Substitutions in a minibinder against a DUF59 domain-containing protein

The target was a DUF59 domain-containing protein from an unclassified Mesorhizobium.

Target sequence: MQESELRDLIARTLEGILDPCSMAAGAPAGLVSMGLVGPVDVTPALGSNKADVRVTLFVTEPGCMVSALFQITAKEKLEKIEEIASADVRVDHGHLWDPSQMTKEYRERLGKYRSCQTRHMQKANA

Starting binder sequence: NFSIEELESESGKLRFMEETFRRKVREARRQGLELDKEKFMRVARPQLEFFLRIIRRERRAAQN

Here is the predicted structure of the unmutated complex.
Amino acid sequence: MQESELRDLIARTLEGILDPCSMAAGAPAGLVSMGLVGPVDVTPALGSNKADVRVTLFVTEPGCMVSALFQITAKEKLEKIEEIASADVRVDHGHLWDPSQMTKEYRERLGKYRSCQTRHMQKANA
Amino acid sequence: NFSIEELESESGKLRFMEETFRRKVREARRQGLELDKEKFMRVARPQLEFFLRIIRRERRAAQN
């Protein structure tokens, strides 16, 4: 597998880990869409055709309680990928997250949802 | 500040998820957004239970 194909598979795998707050807001997003995936390092594993992968995850606020859930889930899911020999997932609580770090596609989807939600609330009050 | 032992109980799981949700509600209200608790729980509970399954497996392996 080419490194670029593996990086795409890693990103798709991490996007499958949904952020509970995004679901609660009505605009579901995975870790990539939320801008919670930082550096991804892919290194050939010694003596193997597999790779060692290191992923840094961010949090939307320092001390986010769900970050441990994301860390363990990401490691488990990545290590089930045949081309990955090991996955090292860490959480960087020092990274300052803000909404501009979400993907453009997700920000557009979230904006449409918020506009619709506002109109429904206004209609209900009229 | 939840221990693994506390999270094994249904009441501990609920307290963890409710405390997490409560913190997020405060932020969402500043943005004028209402959060749906049932939708939050629908995602959070399976993730917490998956996490606990992995932790149990790792603890069993460490004891052997």

All structures and binding effects described here were model predictions, and experiments might show otherwise.

The predicted outcome of D36→K in the binder was a large loss of binding. Loop residue D36 had formed a backbone-to-backbone hydrogen bond with target A24, whereas the mutant could not be placed reliably on the target. Lysine has the same backbone groups, so the aspartate side chain may have mattered through its charge or by shaping the loop.

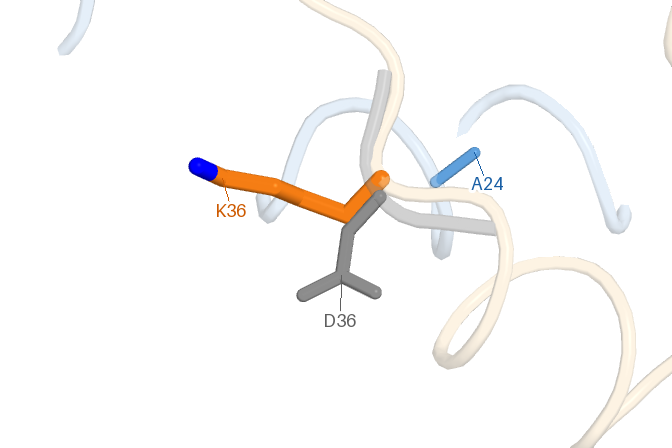
Binder substitution D36→K beside target A24, with the old side chain in gray, the new one in orange and target residues in blue. These views use one predicted model apiece and draw its polar contacts as dashes; the description keeps to bonds found in a majority of the models.

Against the parent, still the starting design, the mutant combining F2→L and R57→Y lost heavily on predicted affinity. Loop residue F2 had rested on target M65, and R57 in helix 3 had formed a salt bridge with target E76. No dependable binding mode emerged. A smaller hydrophobic side chain and the removal of a positive charge were both plausible causes, but could not be separated.

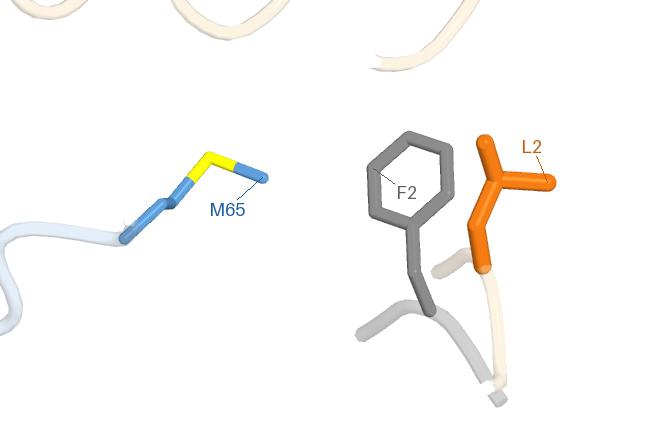
F2→L near target M65, with the mutant laid onto the parent's pose.

For Q31→W in binder helix 2, the computed verdict was improved binding. The glutamine had only grazed target R114, while the tryptophan lay against target W97 and P99. Its broad indole ring probably suited these aromatic and proline surfaces, which the glutamine had left unused. This mutant became the parent.

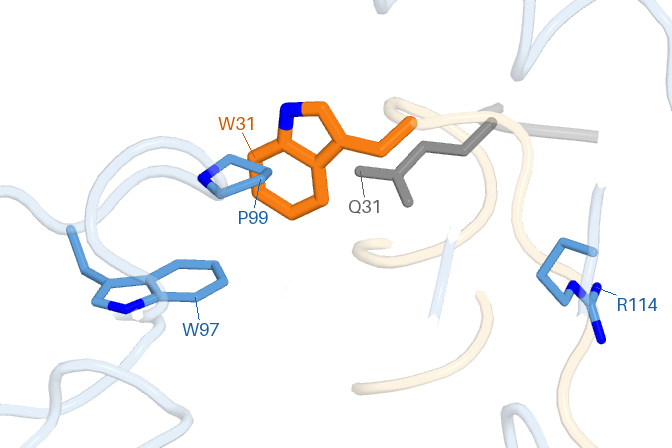
Q31→W with target W97, P99 and R114.

The E58→R mutant showed roughly the same predicted affinity as the parent. In helix 3, E58 had made no persistent target contact. The arginine formed salt bridges with target E76 and E79, but also lay against the positively charged K75. Attraction and repulsion may have offset each other on this mixed surface, and the substitution was not kept.

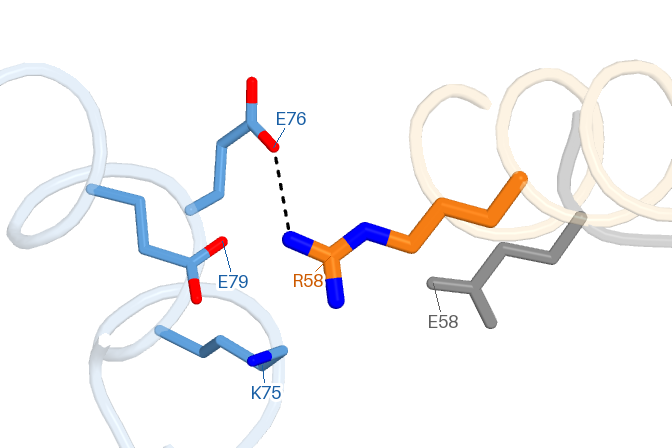
E58→R with target K75, E76 and E79.

The net result of F50→S was much poorer modelled binding. The phenylalanine in helix 3 had covered target T73 and E76, whereas serine held no lasting contact. Binder L48 also lost its packing against target L69. A small polar side chain apparently could not replace the ring, and its effect seemed to extend to neighbouring packing.

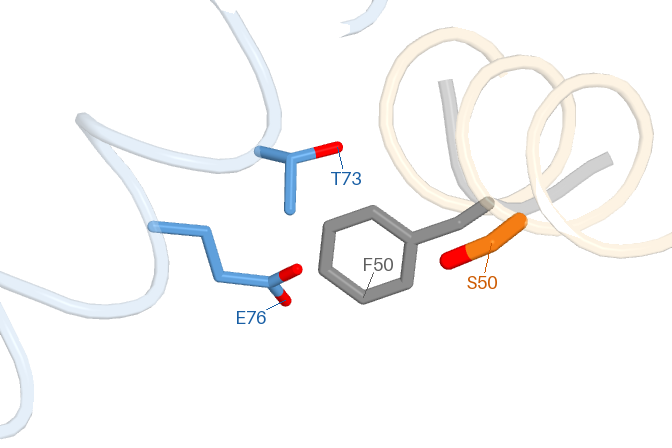
F50→S with target T73 and E76.

Within binder helix 3, the paired substitutions K39→L and Q47→N sharply decreased predicted affinity. K39 had lain against target M23, and Q47 had hydrogen-bonded to the backbone of target L18. The mutant's position on the target was uncertain. The shorter asparagine might have failed to reach that backbone, and leucine lacked the length and charge of lysine, but neither could be blamed individually.

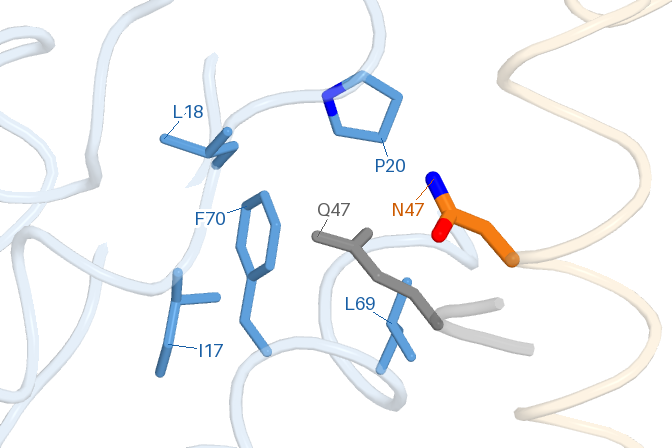
Q47→N with target I17, L18, P20, L69 and F70.

The outcome of V43→A for predicted target engagement was essentially no change. The valine in helix 3 had touched target L18, P20 and M23, and alanine retained P20 and M23. Binder K39 also lost contact with M23. A smaller nonpolar side chain thus seemed sufficient here, although the parent kept its valine.

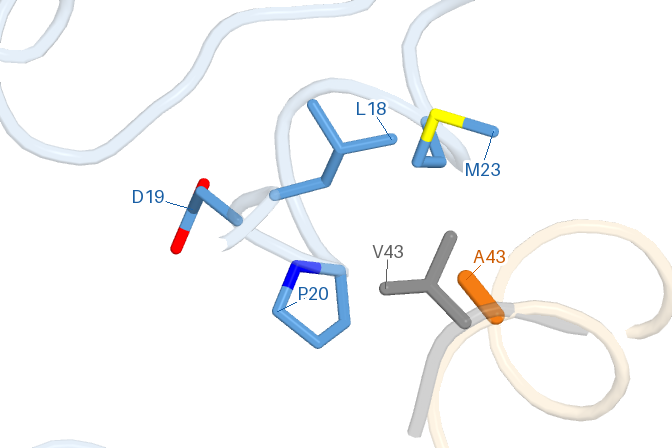
V43→A with target L18, D19, P20 and M23.

Compared with the parent, the mutant carrying F16→M and K24→A, both in helix 2, fell far behind on computed affinity. F16 had contacted target M65 and L69, but methionine kept only M65. K24 had packed against target C21 and hydrogen-bonded to T60, while alanine merely brushed C21 and E61. A new hydrogen bond from binder R23 to the backbone of target G63 apparently did not compensate. Either substitution, or both, could have caused the decline.

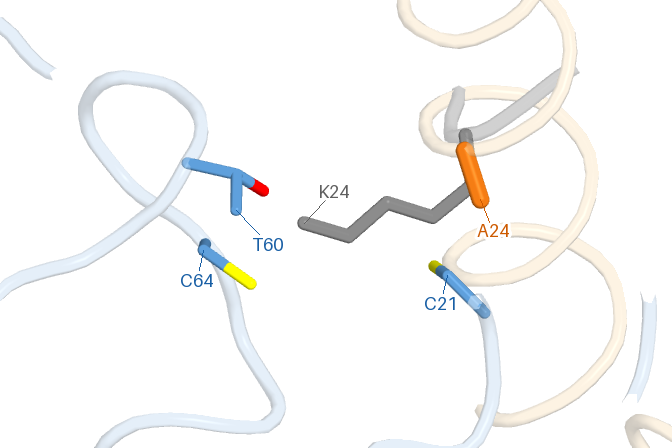
K24→A with target C21, T60 and C64.

For Q47→L, the modelled verdict was stronger binding. The glutamine's hydrogen bond to the backbone of target L18 gave way to leucine contacts with target P20, L69, F70 and T73. Filling this largely hydrophobic patch was probably worth more than the lost polar bond, even though binder R57 now lay near the like-charged target K80. The substitution was carried forward with W31 in the new parent.

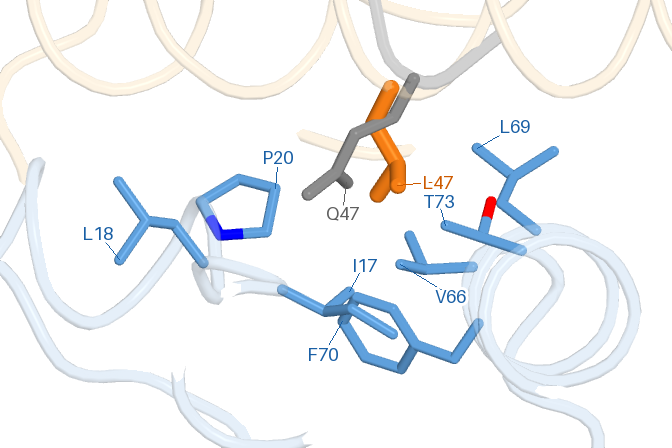
Q47→L with target I17, L18, P20, V66, L69, F70 and T73.

The R57→K mutant suffered a large drop in predicted affinity. Lysine preserved the salt bridge with target E76 and no longer sat close to target K80, so the contacts did not explain the result. Arginine's longer reach and broader hydrogen-bonding group may have mattered, since positive charge alone was not enough.

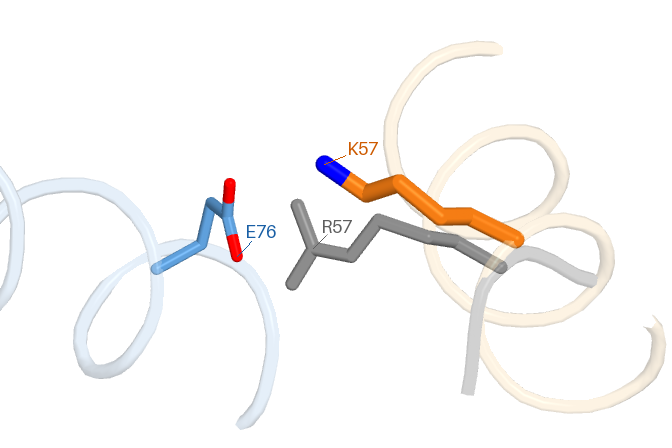
R57→K with target E76.

On balance, K24→F gave poorer computed binding. The phenylalanine retained the contact with target C21 and added one with V66, but could not reproduce the lysine's hydrogen bond to T60. Alanine had also lacked that bond in the earlier double mutant, consistent with a preference for a long side chain with a polar tip.

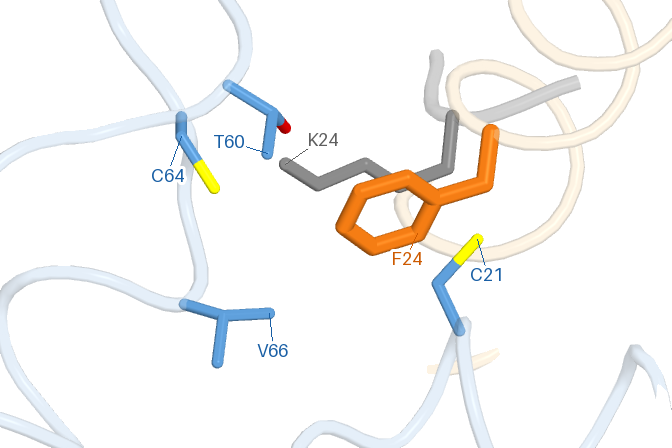
K24→F with target C21, T60, C64 and V66.

Introducing F16→Y and V43→Q into the binder greatly reduced its predicted affinity. Tyrosine kept target M65 but lost L69, as methionine had. Glutamine retained target P20 and M23 and hydrogen-bonded to the P20 backbone, but no longer touched L18. The whole pose shifted: binder W31 gained contacts with target C21, S22 and M34, while binder F2, K39 and F40 lost theirs with M65, M23 and P20, respectively. Added polar groups may have disturbed the nonpolar packing, though neither substitution was tested alone.

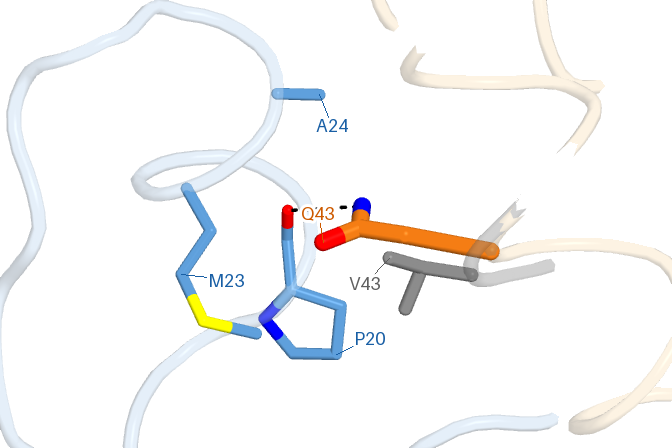
V43→Q with target P20, M23 and A24, with the parent binder laid onto the mutant's pose.

The expected effect of K39→I on target engagement was a severe loss. Lysine had packed against target M23, but the isoleucine mutant yielded no trustworthy arrangement of the complex. Together with the earlier mutant containing leucine here, this suggested that a branched hydrophobic residue was a poor substitute for a long, flexible, charged one at the start of helix 3.

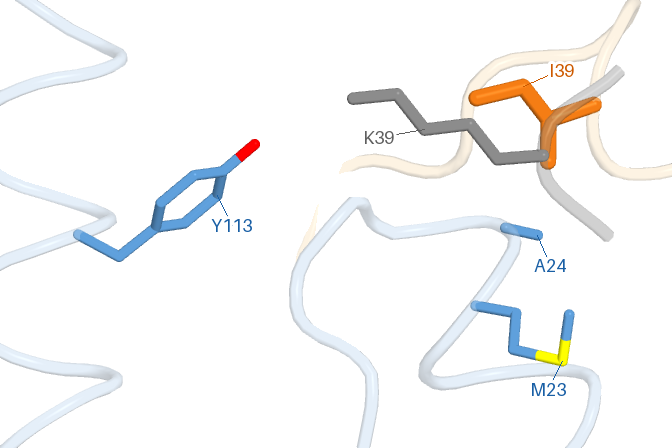
K39→I with target M23, A24 and Y113.

Against the parent, the L33→D mutant was predicted to bind far more weakly. The loop leucine had rested on target R114, and the mutant could not be docked with any certainty. Although aspartate might seem a natural partner for arginine, the result suggested that nonpolar packing, or leucine's support of the loop, mattered more than charge complementarity.

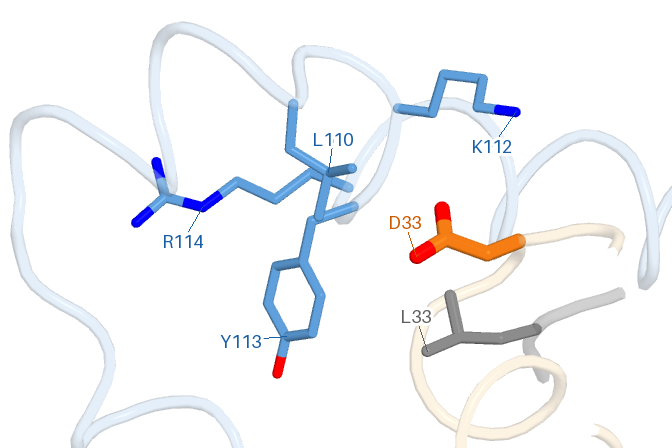
L33→D with target L110, K112, Y113 and R114.

For L35→Q in the same binder loop, the computed verdict was much worse binding. Leucine had covered target A24 and A25, whereas the mutant's binding mode remained unresolved. Alanine side chains offer no hydrogen-bonding partners, so an amide was probably poorly accommodated against them.

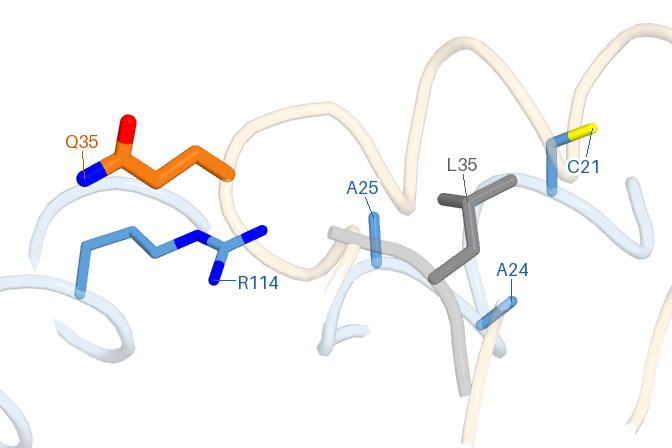
L35→Q with target C21, A24, A25 and R114, with the mutant laid onto the parent's pose.

The F40→Y mutant showed a steep loss of predicted affinity. In helix 3, F40 had sat against target P20, C21 and A24, and no reliable complex was obtained with tyrosine. Because the two differ only by a hydroxyl group, the site probably lacked either room or a polar partner for it.

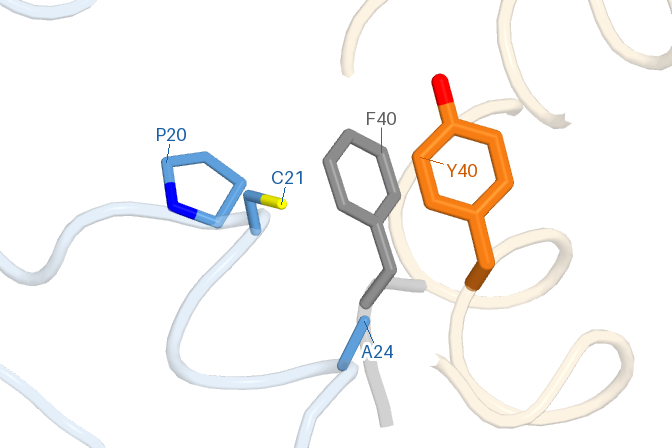
F40→Y with target P20, C21 and A24.

The net result of A44→L together with E58→R was improved modelled binding. At position 44 in helix 3, leucine contacted target P20 as alanine had, while binder L47 lost its contact with that proline. R58 formed a salt bridge with target E76 and again lay against the like-charged K75, where glutamate had made no stable contact. Since E58→R alone had been neutral in an earlier parent, fuller packing by L44 was a plausible contributor, but it was never isolated. Both substitutions entered the parent.

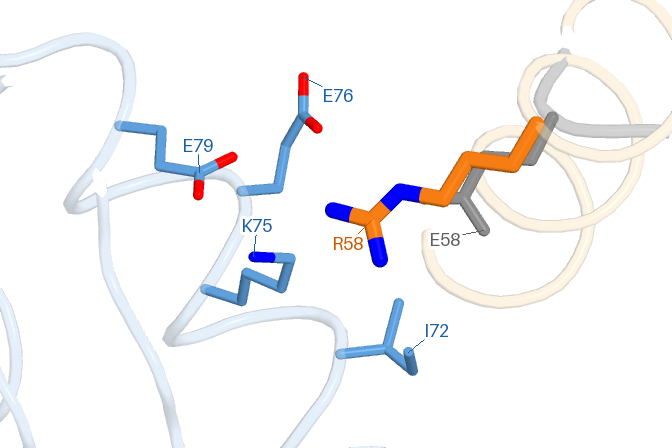
E58→R with target I72, K75, E76 and E79.

Within the binder loop, D36→Q markedly decreased predicted affinity. Aspartate had both touched target A24 and bonded to it through the backbone, while the mutant had no well-defined placement. Neutral glutamine thus fared poorly, as positive lysine had, suggesting that the short acidic side chain helped hold the loop in its binding shape.

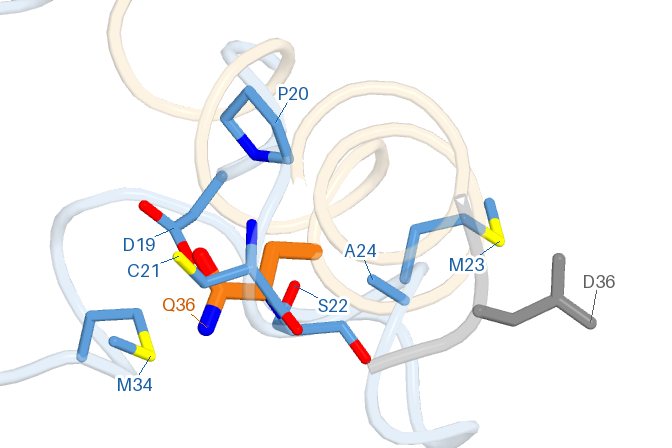
D36→Q with target D19, P20, C21, S22, M23, A24 and M34, with the mutant laid onto the parent's pose.

The best design overall carried Q31→W, A44→L, Q47→L and E58→R. It was predicted to bind far better than the starting design, with a confidently modelled interface.

Final binder sequence: NFSIEELESESGKLRFMEETFRRKVREARRWGLELDKEKFMRVLRPLLEFFLRIIRRRRRAAQN

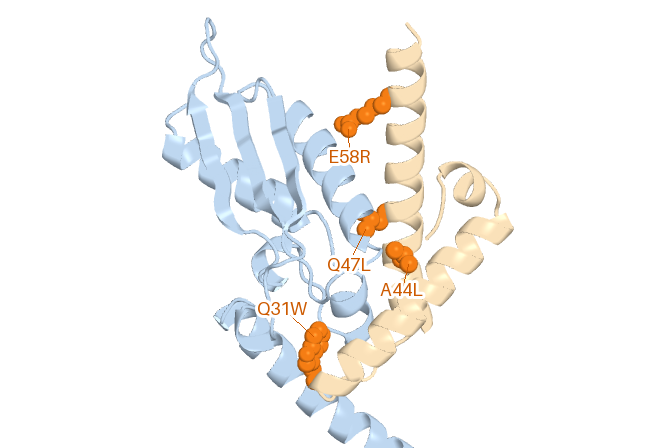
The final complex, with the target in pale blue, the binder in pale orange and side chains that differ from the start as orange spheres.

Taken together, the predictions favored nonpolar coverage of the target's P20 to A25 segment and of the helix face bearing L69, F70 and T73. In the binder, this meant leucine at 35 and 47, phenylalanine at 40 and 50, and valine or alanine at 43. Leucine at 44 was favored in combination with R58. Tryptophan at 31 extended the interface to target W97 and P99, and leucine at 33 covered R114. Binder F2 and F16 lay on target M65 but were changed only in double mutants, while L48, F51 and I54 contacted the target helix but were never varied.

Among polar binder positions, the predictions favored lysine at 24 for its bond to target T60, aspartate at 36 beside A24, lysine at 39 against M23 and, in the final complex, Y113, and arginine at 57 opposite E76. They disfavored polar replacements at 33, 35, 40 and 50, hydrophobic replacements for K24 and K39, and lysine or glutamine at 36. Even small changes such as F40→Y and R57→K were best avoided, and added salt bridges beside target K75 brought no predicted gain on their own.